An exposed loop running into a strand poses an awkward chemical problem: a binder has to draw its grip from small nonpolar side chains, a few charges and backbone groups that water already solvates well. This was the surface offered by the target, a bacterial ACT domain-containing protein, to a helical minibinder of 84 residues.

Target sequence: MTRALRFSRVPGSFAISRLAAHAAVPEWALRGLFFSVTSTGEELSIVCAGAQVPAEIVHENGWACLKLHGPFPFSETGILASFVRPLSERAIPIFAVSTFDTDYVLVKEEWVEKAVQALREAGHEEAQGQNP

Starting binder: MSERERLRRRFLRLLRRAHRETRRRIRRARRRGKRVDEAEAREWLDYYESLAASVERNPISVSQYRSGMRAVRRRQRAIAAALR

Co-folded model of the target and the binder:
């Protein structure tokens, strides 16, 4: 049973940064409406607006962010998998961030039109505006 | 060539020099019998390699290149101190 998912583009251009595991979370990572910080004991991984990342930080710029419209109960399986499968089938690289309510999937900006087309062909719907 | 592109190339040259200098300092420390934390030494070299790849792929502003080069020079001083 394939569920049609609704998604939208989060405004902005994002970067994914790698810092040392013991690094303190820098203030520039915490600016803006969307950011994600993951510490694993082997790295400090940060998603944030790309313009604020200092040049001496190892990072990849140029990511578009697609937000799935949740919330989804934890008991509902296959949500992220069904969303990213059409991207994987077209060899579109992704970076995924999960939250309590939903998932966000980052794709390189150069791929975003192809990604959106693949998602629509799989039956998913791009929303035009967001209810704040 | 634009000022931004000129600074990007300069930053890449700095990173390549920093990588070579760090390798030489590690070798010199080993010849002196200093214990070298191999994981830490690998992380230092990996940083320069990863940052160079990042700089090649990610255009940034003129001011960011300048501040980045200052930060890399500061890092080189810290590594030199750690290997004294």
């Amino acid at each position: 049973m394939t569920r049609a998912l609704r998604f939208s583009r989060v405004p902005g251009s994002f970067a994914i940064s790698r810092l040392a595991a013991h690094a303190a979370v820098p203030e520039w990572a915490l600016r803006g409406l969307f950011f994600s910080v993951t510490s694993t004991g082997e790295e400090l991984s940060i998603v944030c607006a790309g313009a604020q990342v200092p040049a001496e930080i190892v990072h990849e710029n140029g990511w578009a962010c697609l937000k799935l419209h949740g919330p989804f109960p934890f008991s509902e399986t296959g949500i992220l998998a069904s969303f990213v499968r059409p991207l994987s089938e077209r060899a579109i690289p992704i970076f995924a961030v999960s939250t309590f309510d939903t998932d966000y999937v980052l794709v390189k900006e150069e791929w975003v039109e192809k990604a959106v087309q693949a998602l629509r062909e799989a039956g998913h719907e791009e929303a035009q505006g967001q209810n704040p | 060539m634009s000022e931004r592109e000129r600074l990007r190339r300069r930053f890449l040259r700095l990173l390549r020099r920093a990588h070579r200098e760090t390798r030489r300092r590690i070798r010199r420390a080993r010849r002196r019998g200093k214990r070298v934390d191999e994981a830490e030494a690998r992380e230092w070299l990996d940083y320069y390699e990863s940052l160079a790849a990042s700089v090649e792929r990610n255009p940034i502003s003129v001011s960011q290149y300048r501040s980045g080069m200052r930060a890399v020079r500061r890092r080189q001083r810290a590594i030199a101190a750690a290997l004294r």

All structures and binding effects described here were computed, and experiments would be needed to confirm them. Each round mutated the reference, meaning the best binder so far, and was judged against it.

Round 1 tested Y47H in the binder's second helix, where Tyr47 hydrogen-bonded to the backbone of target Glu56. Predicted affinity fell, and the starting design remained the reference. The variant could not be placed reliably on the target, perhaps because the shorter histidine could not reach that backbone.

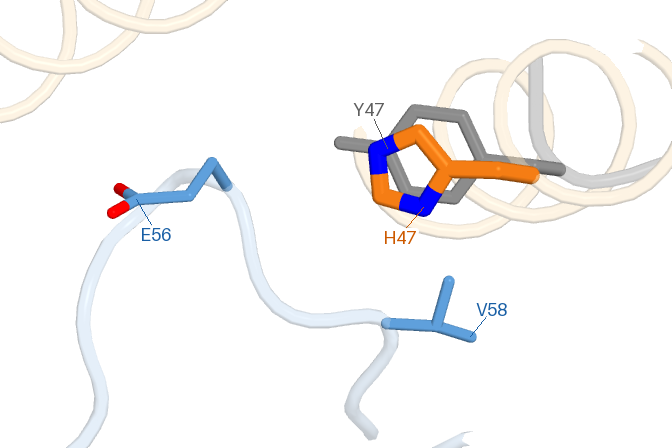
Y47H near target Glu56 and Val58, with the old side chain gray, the new one orange and target residues blue. Here and below, any dashes link polar atoms that lie close in one sampled model; the text follows the consensus of the predictions, so the two can differ.

Round 2 made I60Q in a binder loop, where Ile60 rested against target Ala55. Predicted binding was stronger, and the mutation was kept. Gln60 preserved the Ala55 contact, while binder Asn58 gained packing against target His59. Glutamine may suit this spot because its methylene groups can pack while its amide tolerates polar surroundings.

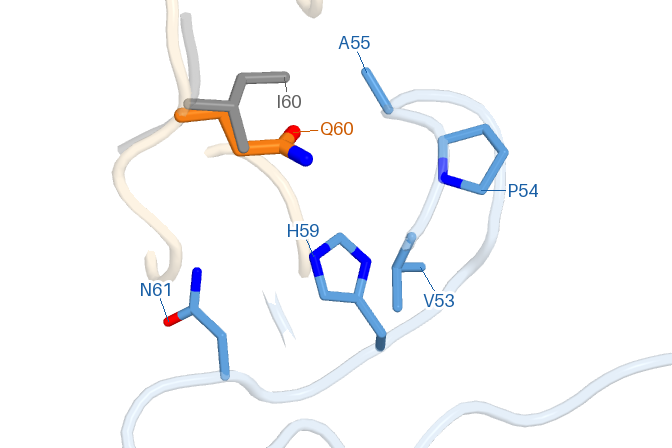
I60Q with target Val53, Pro54, Ala55, His59 and Asn61.

In round 3, A52V enlarged a second-helix alanine that had no lasting contact with the target. Predicted affinity rose, making this the reference. Val52 also stayed off the interface, but binder Tyr47 now packed against target Val58, suggesting an indirect effect on how the helix sat.

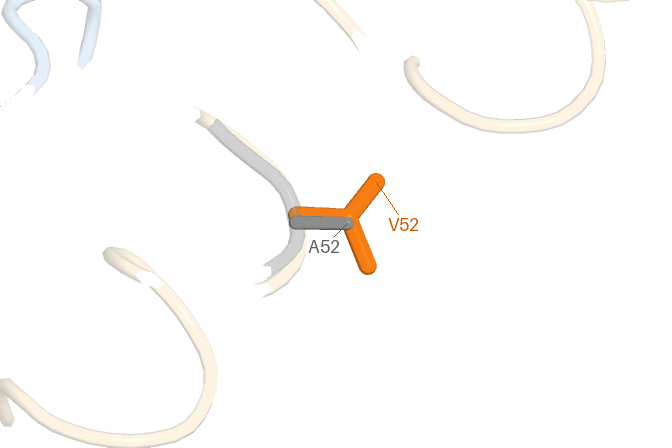
A52V, with no target residue near enough to draw.

Round 4 introduced L51E at a second-helix leucine that lay against target Glu56 and Val58. Predicted binding was far weaker, so Leu51 stayed. No dependable bound arrangement emerged. A carboxylate would probably be costly to bury beside a valine and another acid.

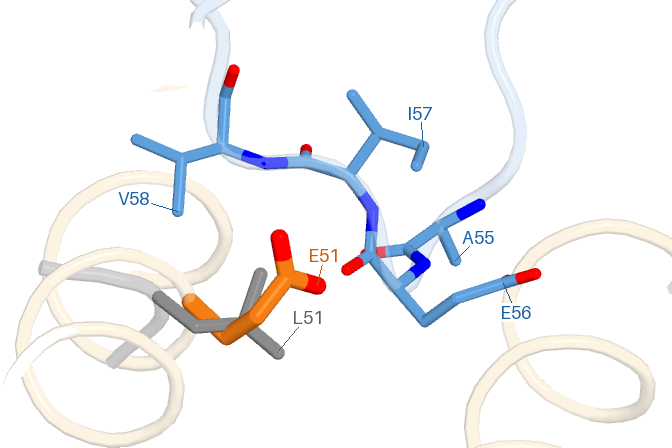
L51E overlaid on the earlier design's pose, beside target Ala55 through Val58.

Round 5 combined Y47H/Q60H/Q64K/A81E. In the reference, Tyr47 touched target Glu56 and Val58, Gln60 touched target Ala55 and bonded to the Val53 backbone, and Gln64 in the third helix bonded to the backbone of target Ala51 and Val53. Binder Ala81 had no regular partner. Predicted affinity was essentially unchanged, and the set was dropped. His47 only grazed its partners, His60 kept just the packing, Lys64 retained the backbone bonds, and Glu81 stayed free. Since Y47H alone had been unfavorable, the accompanying mutations or those adopted since may have cushioned it.

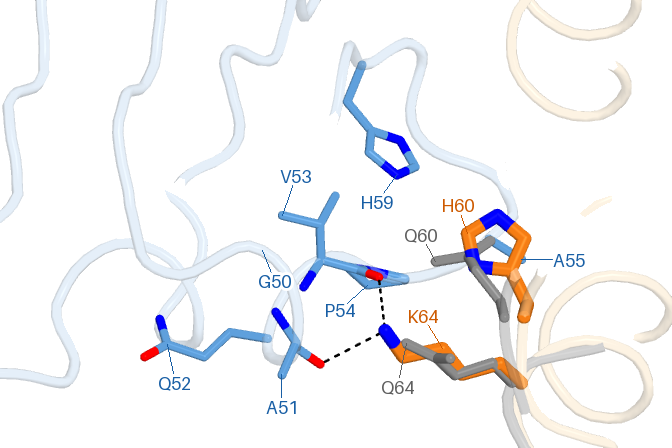
Q64K and Q60H with target residues including Ala51, Val53, Ala55 and His59.

Round 6 tried S50M/Q64H. Ser50, in the second helix, touched target Val58, and Gln64 held the backbone of target Ala51 and Val53. Predicted affinity rose, and both mutations were carried forward. Met50 reached target Arg18 as well as Val58, while His64 bonded to the target's Val53 backbone and leaned on Pro54. Binder Gln60 switched its hydrogen bond from target Val53 to His59. Added packing plausibly helped, although this round could not separate the two mutations.

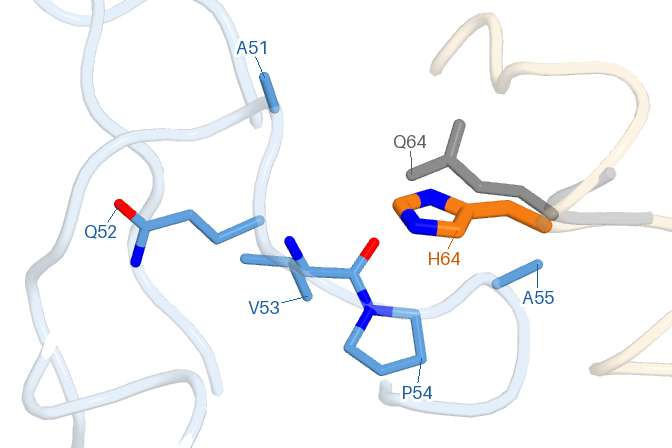
Q64H beside target Ala51 through Ala55.

Round 7, R27D/M69I, changed residues in the first and third helices, neither in steady contact with the target. Predicted binding was about the same, and the reference stood. Neither replacement engaged the target, which probably explains the indifference.

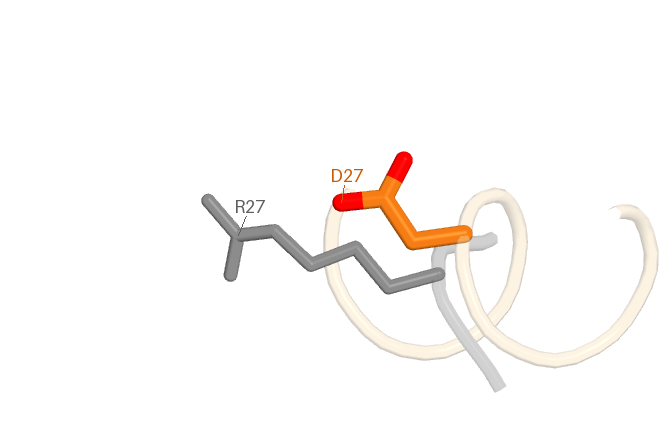
R27D, with no target residue within drawing range.

Round 8 brought together F11H/E43K/L51I/N58D. Phe11, in the first helix, packed against target Ala55 and Glu56, and Glu43 formed a salt bridge with target Arg18. Leu51 covered target Glu56 and Val58, and Asn58 bonded to the backbone of target His59 and Asn61. Predicted affinity fell steeply, and nothing was kept. With no reliable complex to inspect, the cause remained open: Lys43 might repel the arginine, and Asp58 lacks the hydrogen-bond donor of an amide, but the other mutations could also have contributed.

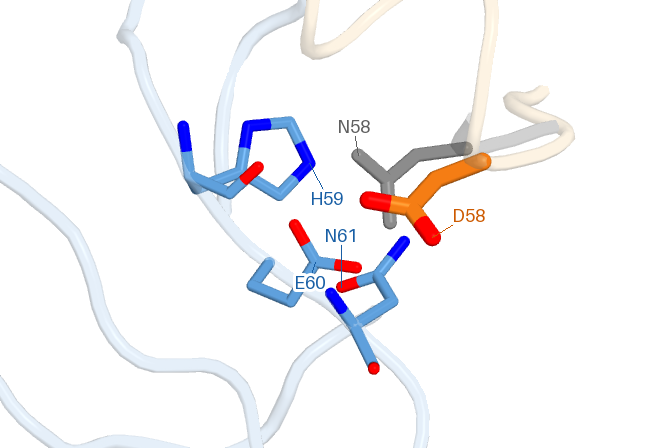
N58D overlaid on the earlier design's pose, with target His59, Glu60 and Asn61.

In round 9, S54Q/A71H replaced Ser54, which touched target Val58 and bonded to the His59 backbone, and Ala71, which sat against target Glu56. Much weaker binding was predicted, and the pair was discarded. The binding geometry became uncertain. Both mutations added bulk close to the target, so crowding at either site was a reasonable suspicion.

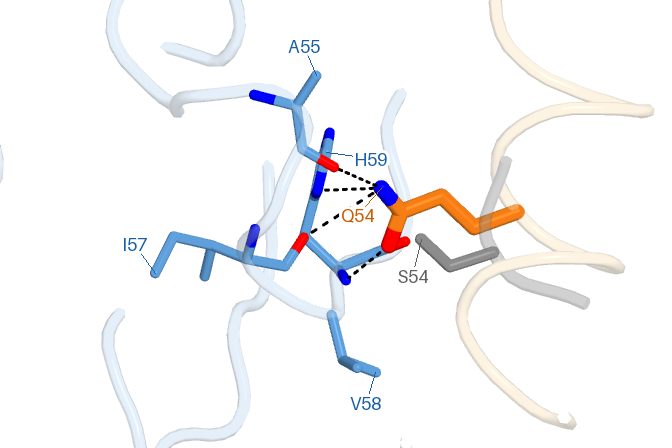
S54Q with target Ala55, Ile57, Val58 and His59.

Round 10 tested F11W/L51I/R57M/Q60M. Phe11 and Leu51 together covered target Ala55, Glu56 and Val58, Arg57 formed a salt bridge with target Glu60, and Gln60 contacted target Ala55 and His59. Predicted affinity fell sharply, leaving the reference in place. No trustworthy placement was found. Methionine could not reproduce the polar interactions, and L51I, shared with round 8, may have fitted poorly, but none of these mutations was tested alone.

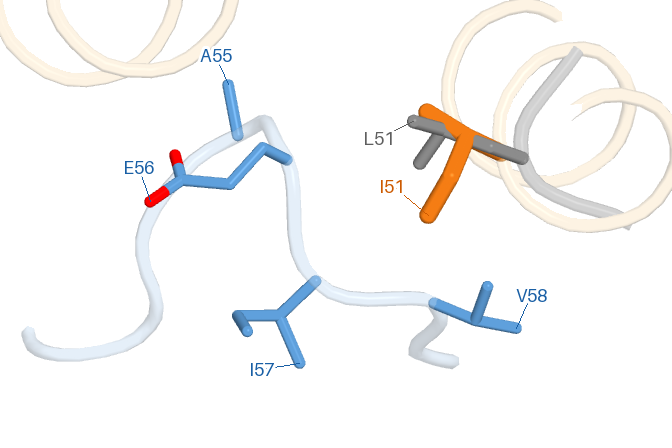
L51I overlaid on the earlier design's pose, near target Ala55 through Val58.

Round 11 applied E43Q/L51P to the glutamate paired with target Arg18 and the leucine lying on target Glu56 and Val58. Predicted binding was far weaker, and neither mutation survived. The variant had no well-defined bound position. Proline probably disturbed the second helix, though losing the salt bridge may also have mattered.

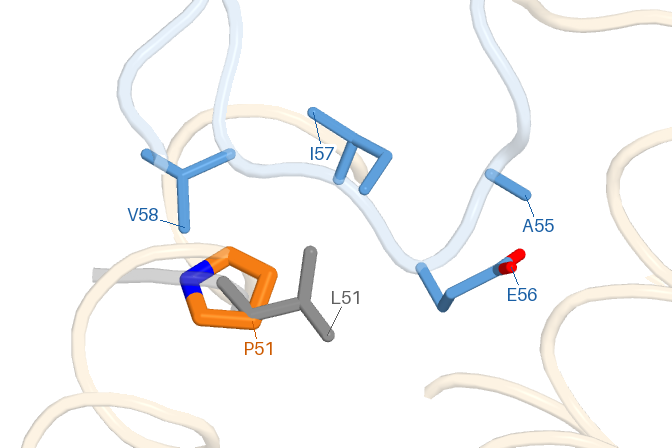
L51P overlaid on the earlier design's pose, with target Ala55 through Val58.

Round 12 made the single mutation L51F at the same contact with target Glu56 and Val58. A large fall in predicted affinity followed, and leucine was retained. Phe51 touched only Val58, and the binder shifted. Its Ser54 lost target Val58 and the His59 backbone, and its Phe11 lost target Ala55. New contacts, including hydrogen bonds from binder Ser54 and Asn58 to target Glu60, did not compensate. Position 51 thus appeared to need a particular shape as well as nonpolar character.

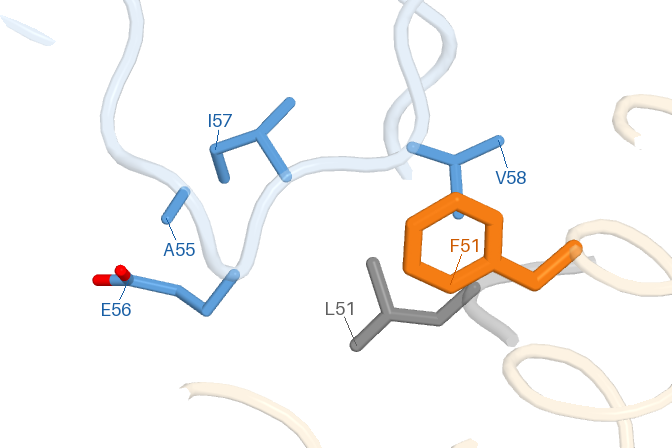
L51F beside target Ala55, Glu56, Ile57 and Val58.

In round 13, M50N replaced the methionine spanning target Arg18 and Val58. Predicted binding was weaker, so Met50 remained. Asn50 touched only Val58, as serine had, although binder Asn58 gained packing on target His59. This suggested that the methionine's reach to the arginine was useful.

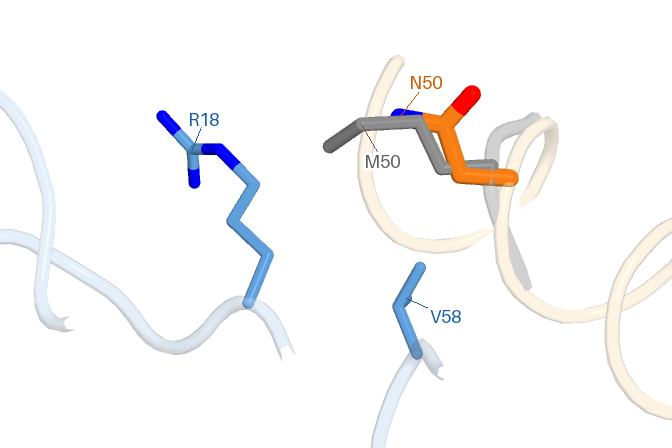
M50N with target Arg18 and Val58.

Round 14 examined E40Q, at a second-helix position with no persistent target contact. Predicted affinity held roughly level, and the mutation was not adopted. Gln40 found no partner either, so this charge seemed unimportant for recognition.

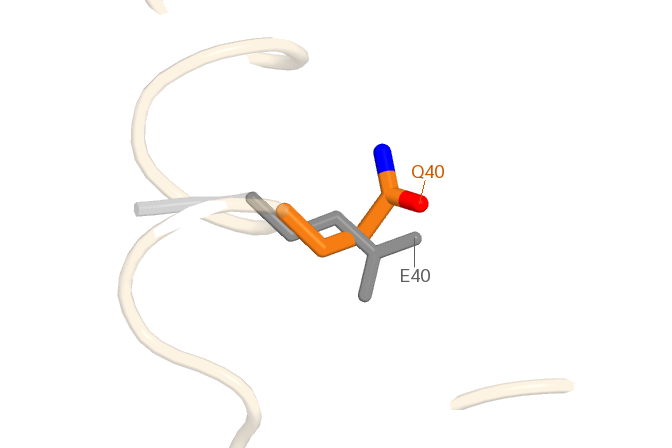
E40Q, with no target residue close enough to show.

Round 15 tried R27D alone, reversing a first-helix charge that did not engage the target. Predicted binding was much as before, and the reference was unchanged. Asp27 likewise made no steady contact, in agreement with round 7.

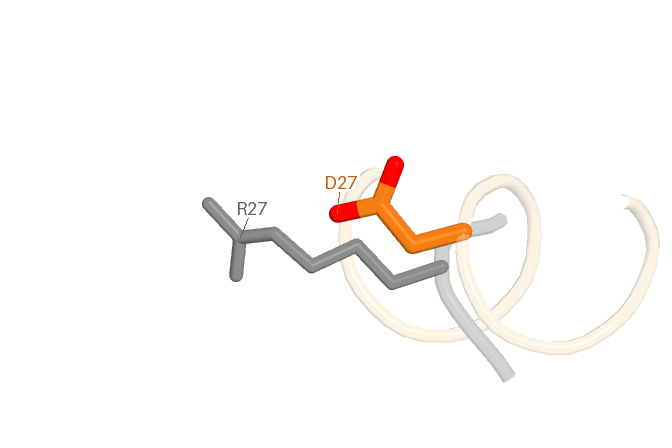
R27D, with no target residue near enough to appear.

Round 16 combined W44R/E49T/P59R/A81E. Pro59, in the binder loop, brushed target Asn61, while the other three residues had no consistent target contact. Predicted affinity rose, and this became the reference. Arg59 still only brushed Asn61, and the other replacements stayed off the interface. Elsewhere, binder Asn58 gained a hydrogen bond to target His59, Gln60 regained the target Val53 backbone, and His64 moved its backbone bond from target Val53 to Ala51. The loop may have settled differently, but no single mutation could be credited.

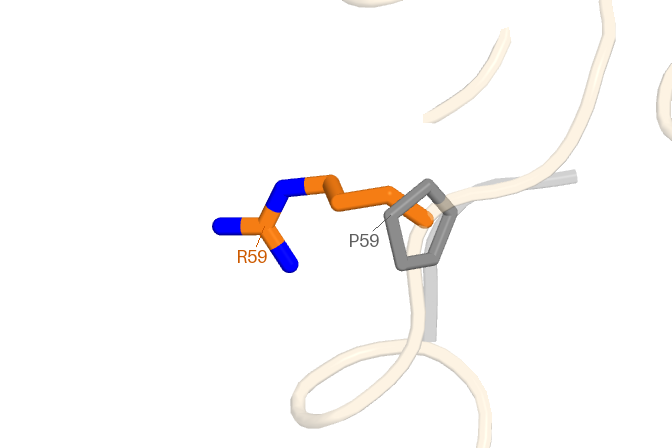
P59R, with no target residue close enough to draw.

The round 16 design was the best overall, carrying W44R/E49T/S50M/A52V/P59R/I60Q/Q64H/A81E. Its predicted binding was far stronger than that of the starting binder, and its interface was modelled with confidence.

Final binder: MSERERLRRRFLRLLRRAHRETRRRIRRARRRGKRVDEAEARERLDYYTMLVASVERNRQSVSHYRSGMRAVRRRQRAIAEALR

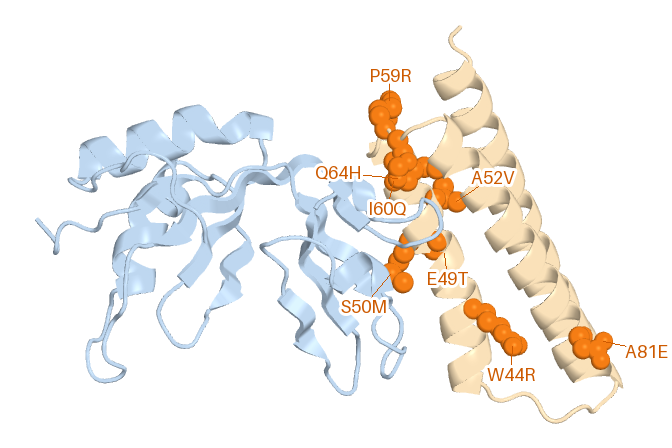
The final complex, with the target pale blue, the binder pale orange and side chains that differ from the start as orange spheres.

For this target, the predictions favored closely fitted nonpolar packing surrounded by hydrogen bonds to the backbone. The packing came from leucine at binder position 51 against target Glu56 and Val58, a long, flexible methionine at 50 reaching target Arg18 and Val58, Phe11 on target Ala55, and a small Ala71 on target Glu56. The target's backbone was held by binder Tyr47 at Glu56, Ser54 at His59, Asn58 at His59 and Asn61, Gln60 at Val53, and His64 at Ala51. Binder Arg57 supplied a positive partner for target Glu60.

The predictions argued most clearly against an acid or an aromatic ring at binder position 51 and a short polar residue at 50, and, depending on context, against histidine at 47. Isoleucine or proline at 51, extra bulk at 54 and 71, an acid at 58 and removal of the charge pairs at 43 and 57 also deserve caution, though they were tested only in combinations. Positions off the interface were often neutral, yet some mutations there raised predicted affinity, apparently by adjusting the contacts made by other residues.